User: What surface of this target, an MPN domain-containing protein from Gammaproteobacteria, does the minibinder cover?
Target: MTHNKTEQISLPRTLINQLLTHAQSGNGDEVCGFIASVSGEPIKTYPVPNIATPANKRFEMEPSAQIDAIKIMREQDEEIFAIYHSHPTSAAAPSQTDIAEFNYPGALCVIISLNIQGVLEIRAYRIIKNQVFEASIEAT
Starting binder: NRELIIKLLRAYIIAQNAPDDEFDEAVEKYKGLKKEILSKIPADDPDEDILFLIDLIDDQIDKRMNQ

The predicted pose of the binder on its target:
Amino acid sequence: MTHNKTEQISLPRTLINQLLTHAQSGNGDEVCGFIASVSGEPIKTYPVPNIATPANKRFEMEPSAQIDAIKIMREQDEEIFAIYHSHPTSAAAPSQTDIAEFNYPGALCVIISLNIQGVLEIRAYRIIKNQVFEASIEAT
Amino acid sequence: NRELIIKLLRAYIIAQNAPDDEFDEAVEKYKGLKKEILSKIPADDPDEDILFLIDLIDDQIDKRMNQ
Repeated sequence: MTHNKTEQISLPRTLINQLLTHAQSGNGDEVCGFIASVSGEPIKTYPVPNIATPANKRFEMEPSAQIDAIKIMREQDEEIFAIYHSHPTSAAAPSQTDIAEFNYPGALCVIISLNIQGVLEIRAYRIIKNQVFEASIEAT
Repeated sequence: NRELIIKLLRAYIIAQNAPDDEFDEAVEKYKGLKKEILSKIPADDPDEDILFLIDLIDDQIDKRMNQ
């Protein structure tokens, strides 16, 4: 199955800290945004407002803010590496809604869980035709 | 139109990241969407965000095709 070839990605610790900081600012709601890369290397986040209703268990990136982020990425010669969102109370695994509504093949799906007692759990996935393939993360 | 912007954002991410064996189909779907949108744009007030996204997607496709 997928155990023979697990995709590995490297995330700088500064980027992981940005993800955690944003996730913690959500106050019980999911946060979301882009992770940008240069030459395939993830370098920073672009937070995007979550306009979902209810926002505590779903995310929907505000379209105008997505365009604003993409304009900046274009000016900086950056590419979209991943779409991220947070789970305030559940594990860092995609929900059925996450799987059904993730429609960006070729981008990673990064999930940050604010699990019990502030233990950070961050995981990355490819979601392809309703199948989920976890990528391993190495903090650097 | 918010719905069109979302469709174009999806098309951009696919154009940037689709596997090579899915890229040609993604480009053809985008070309159909682009033709439909351009046939319906009001001549007196074109949506700046839609035009920006079309330019962005065209540029991304050209980059991948012209290596």

Reply: It covers a target helix bearing P63, I67, I70, K71 and R74, a strand around I80, and the loop from N103 to G106, using its own first and third helices. All structures and binding effects here are computed rather than measured, and may be mistaken.

User: True or false: Y12P with L56I would favor binding.

Reply: False; predicted binding is far weaker. Binder Y12 rests against target I70 and I80, whereas proline only grazes target N103, and the binder shifts. Proline probably also disrupts the first helix. Binder I56 keeps leucine's contact with target R74.

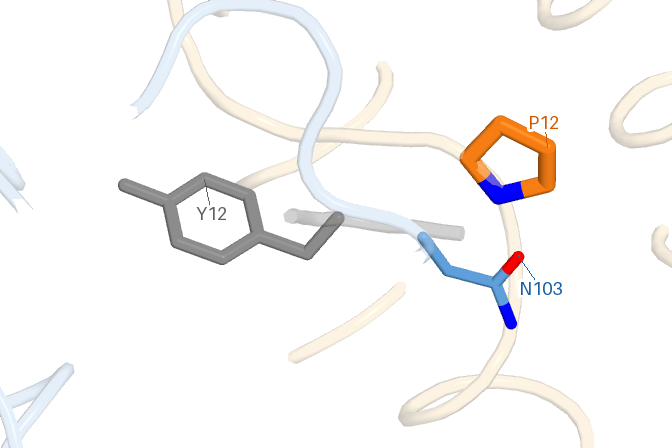
Y12P near target N103, with the old binder overlaid on the new pose, the old side chain gray, the new one orange and target residues blue. Here and below, any dashes link polar atoms that lie close in one sampled model; some don't hold up in repeat predictions, and the text doesn't count them.

User: Determine whether binding rises after R10D and D59N.

Reply: No, it is predicted to fall. The binder docks differently, with position 10 leaving target N103 for a salt bridge to target K71. Neutral binder N59 loses the salt bridge to target R74. Either charge change could be responsible.

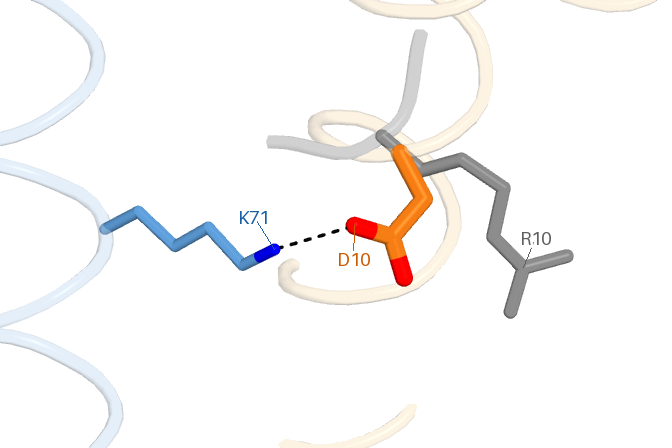
R10D and target K71, with the old binder overlaid on the new pose.

User: Do Q16M and L53I make the association less stable?

Reply: Yes, far less in the prediction, which finds no reliable placement. Originally, binder Q16 touches target E79 and hydrogen-bonds to the target I80 backbone, while binder L53 meets target I67. Methionine cannot donate that bond, and isoleucine suits helices less well, but their effects are inseparable here.

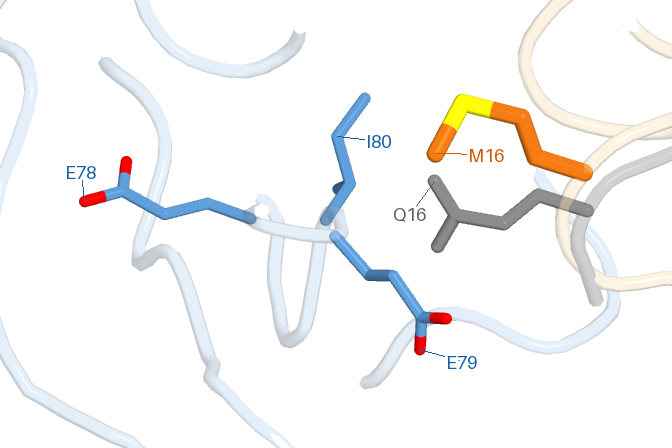
Q16M with target E78, E79 and I80.

User: True or false: I13W with L53V would favor binding.

Reply: False; predicted binding is much poorer, with no trustworthy pose. Binder I13 fits against target I80 and Y104, where tryptophan may be too bulky. Valine at 53 may fall short of target I67.

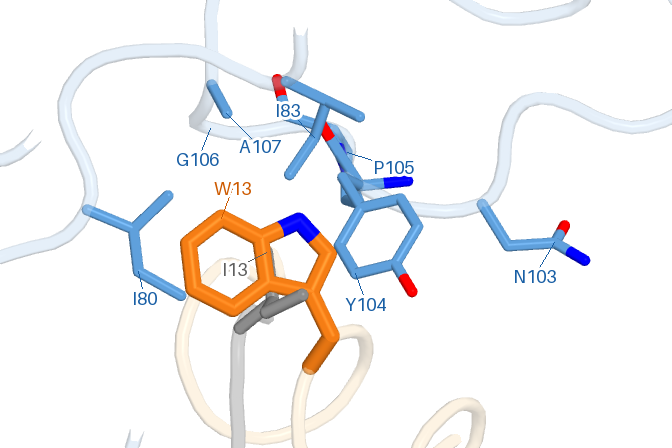
I13W with target I80, I83 and the loop around Y104.

User: Determine whether binding rises after L9F and R10V.

Reply: No, it falls in the model. Binder position 9 trades target Q66 for F34, I70, I80, I83 and Y104, while binder V10 still touches target N103. That added hydrophobic contact looks helpful, so the contacts do not explain the decline.

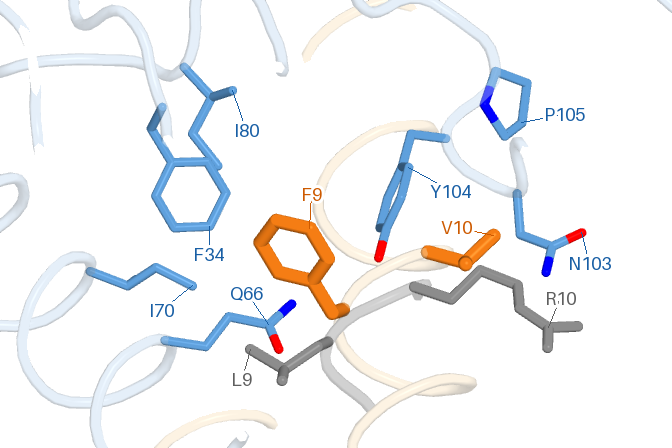
L9F and R10V with target F34, Q66, I70, I80, N103 and Y104.

User: Do R2L and Q16M make the association less stable?

Reply: No, predicted stability is about the same, and neither is kept. Binder L2 still touches target P63 but loses the salt bridge to target E60. Binder M16 lies against target E79 and I80 without the hydrogen bond. Both polar links seem dispensable here, which casts suspicion on L53I in the earlier pairing.

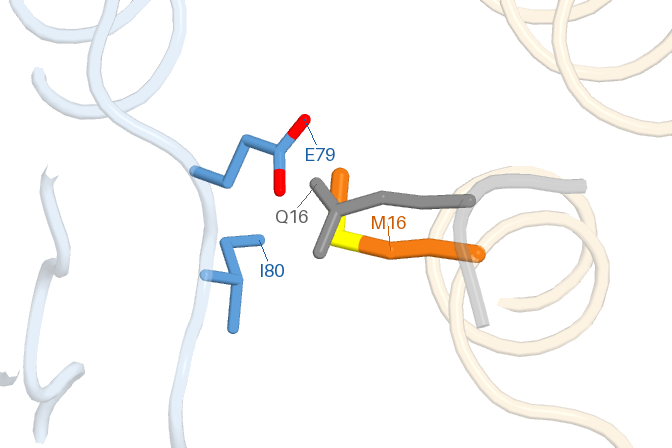
Q16M against target E79 and I80.

User: True or false: L9H with N17Y would favor binding.

Reply: False; predicted binding drops sharply, and the docking is uncertain. Binder L9 originally touches target Q66, and binder N17 meets target G106. Polar histidine may suit the largely hydrophobic surroundings poorly, or tyrosine may crowd the loop.

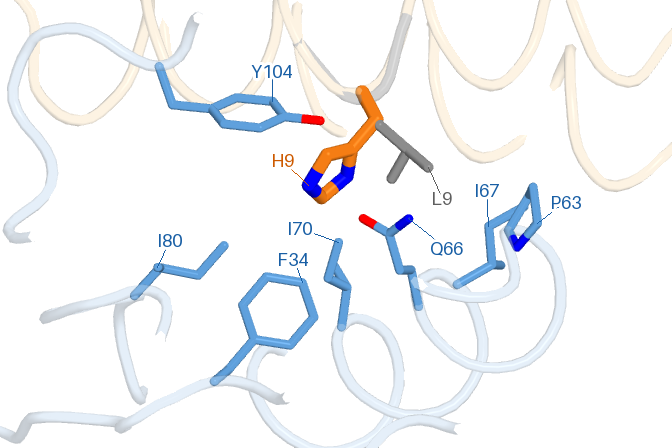
L9H overlaid on the earlier pose, with target F34, Q66, I67 and I70.

User: Determine whether binding rises after Q16N and P19L.

Reply: Yes, it is predicted to rise, and this mutant becomes the working design. The shorter binder N16 gives up target E79 but keeps the hydrogen bond to the I80 backbone. Binder L19 reaches target R126, where proline had no lasting contact. Binder L9 also gains target P63 and I67, and binder I13 trades target I80 for F34. Either mutation could drive the improvement.

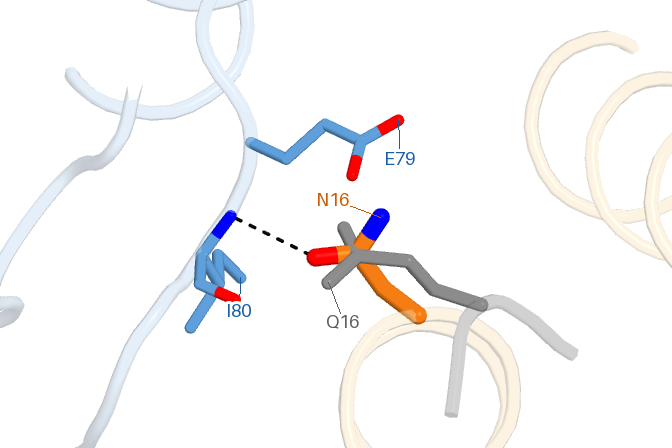
Q16N beside target E79 and I80.

User: Do Y12M and D59Q make that design's association less stable?

Reply: Yes, much less, by prediction. Binder position 12 leaves target I70 and I80 for N103 and Y104 as the pose shifts, suggesting that tyrosine helps seat the helix. Binder Q59 merely brushes target R74, where aspartate formed a salt bridge.

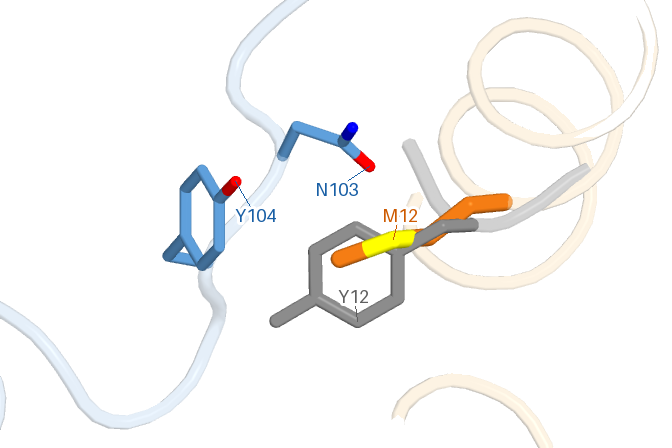
Y12M with target N103 and Y104, with the old binder overlaid on the new pose.

User: True or false: D49Q with K63R would favor binding.

Reply: False; it would strongly disfavor binding in the model. Binder Q49 still touches target I67 but exchanges the K71 salt bridge for a hydrogen bond to target S64. Binder position 63 loses its salt bridge to target E79 and sits near the like charge of target R74. Both changes plausibly spoil the charge match.

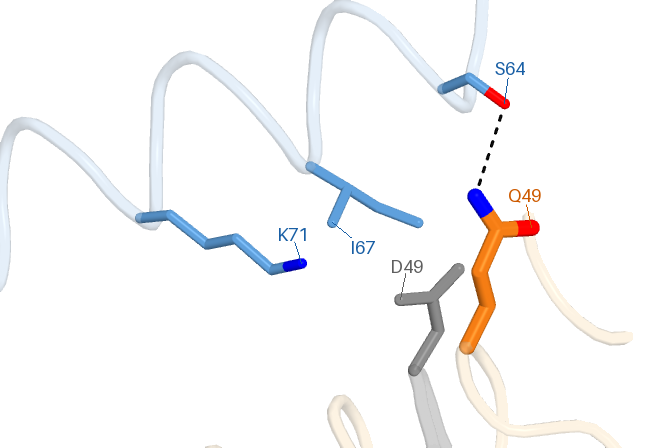
D49Q with target S64, I67 and K71.

User: Determine whether binding rises after N16Y and L19F.

Reply: No, predicted binding falls steeply. Binder Y16 touches target E79 but loses the bond to the I80 backbone. Binder F19 keeps target R126 and adds I128 and the target's first three residues. The rings may be too large here, despite the extra contact.

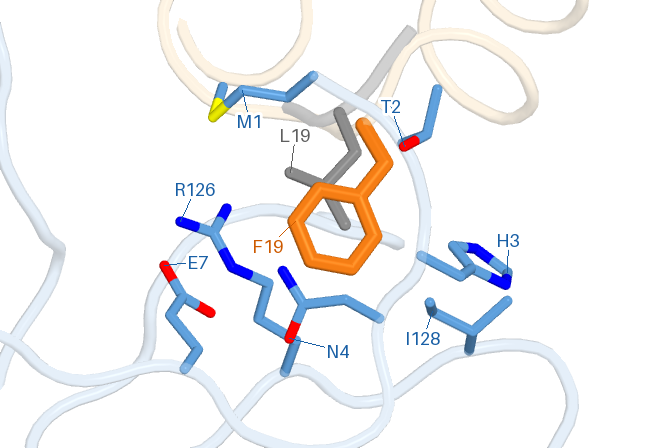
L19F with target M1, T2, H3, R126 and I128.

User: Do I13L and D49F make the association less stable?

Reply: Yes, predicted stability is far lower, and no dependable pose emerges. In the working design, binder I13 nestles against target F34, I83 and Y104, which may require isoleucine's shape. Phenylalanine at 49 also removes the charge that pairs with target K71.

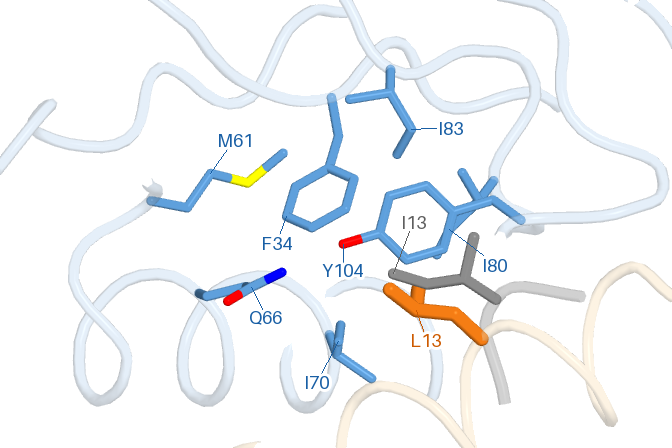
I13L with target F34, I80, I83 and Y104.

User: True or false: L9F with Y12Q would favor binding.

Reply: False; expected binding is much weaker. Binder F9 retains target P63, Q66 and I67, but binder Q12 abandons target I70 and I80 to hydrogen-bond with N103. The pose shifts, as with proline and methionine at 12, again suggesting that tyrosine anchors it.

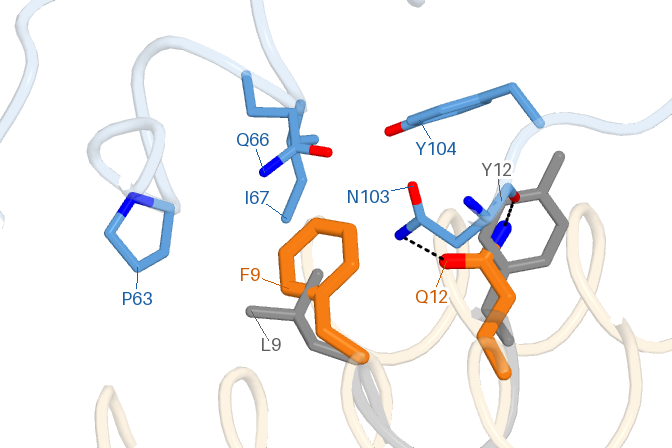
L9F and Y12Q with target P63, Q66, I67 and N103, with the old binder overlaid on the new pose.

User: Determine whether binding rises after I14M and N16H.

Reply: No, the prediction shows a large fall. Binder M14 keeps target P105 but loses Y104. Binder H16 touches target E79 and I80 without the backbone bond. Binder L19 and E22 also lose target R126 and I128, respectively, so this edge of the interface appears to loosen.

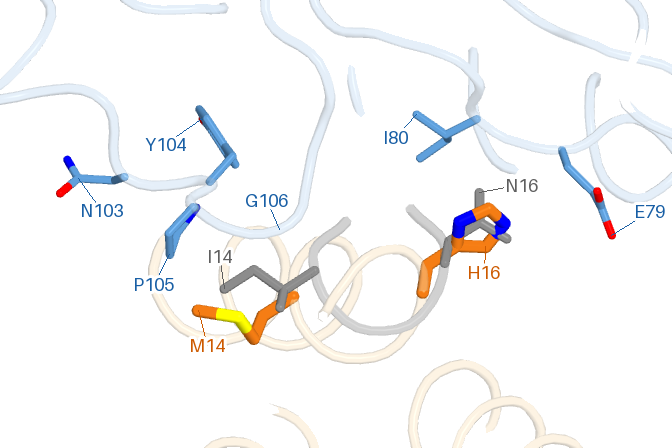
N16H and I14M with target E79, I80, Y104 and P105.

User: Do D21G and L56M make the association less stable?

Reply: No, it is predicted to become more stable, and this mutant is the new working design. Binder M56 keeps leucine's contact with target R74 and adds I70, plausibly through its longer, flexible side chain. Binder position 21 has no persistent target contact either way, though glycine could help indirectly.

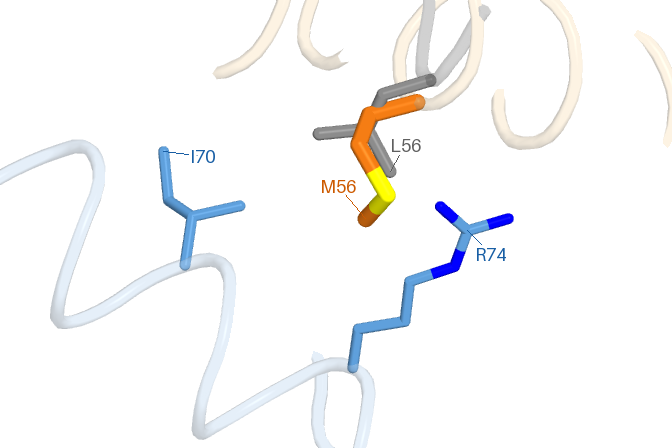
L56M with target I70 and R74.

User: True or false: E22F with D49G would favor binding.

Reply: False; modelled binding is far worse. Binder F22 keeps target P105 and I128 but trades G106 for K129. Binder G49 loses the salt bridge to target K71 and scarcely reaches I67, and binder N16 loses its bond to target I80. The missing aspartate is a likely contributor.

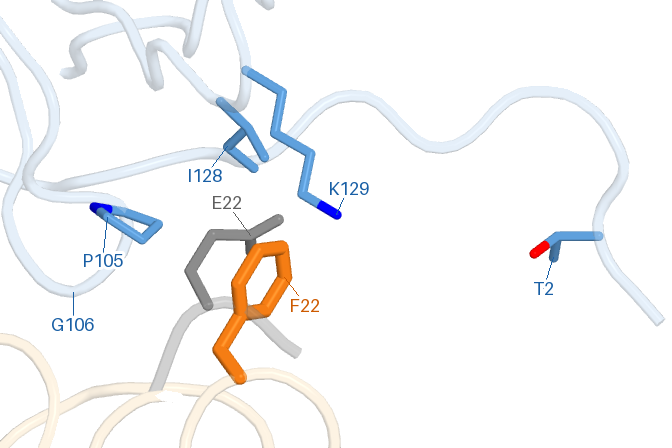
E22F with target P105, G106, I128 and K129.

User: Which design is best overall?

Reply: The one carrying Q16N, P19L, D21G and L56M. Its predicted binding is far better than the start's, and its interface is modelled with confidence.
Final binder: NRELIIKLLRAYIIANNALDGEFDEAVEKYKGLKKEILSKIPADDPDEDILFLIDMIDDQIDKRMNQ

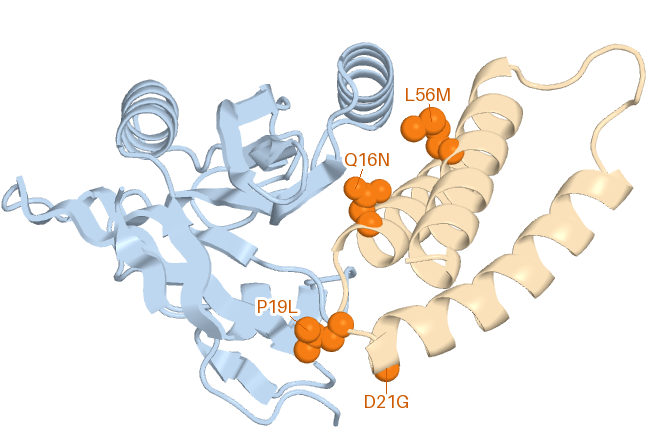
The whole final complex, with the target pale blue, the binder pale orange and side chains that differ from the start as orange spheres.

User: What does this target want from a binder?

Reply: The predictions favor a hydrophobic center, though paired mutations leave each position's share uncertain. Binder L9, F52 and L53 cover target I67, and flexible M56 reaches I70. The aromatic binder Y12 spans target I70 and I80, while binder I13 and I14 fit against target Y104.

At one edge, they favor small polar side chains, with binder N16 and N17 hydrogen-bonding to the target backbone at I80, F81 and L108, and nonpolar binder L19 against target R126. Along the third helix they favor complementary charges: binder D49 for target K71, D55 and D59 for target R74, and K63 for target E79.

The predictions argue against replacing binder Y12, neutralizing D49 or D59, putting isoleucine or valine at 53, and introducing rings at 9, 13, 16 or 17.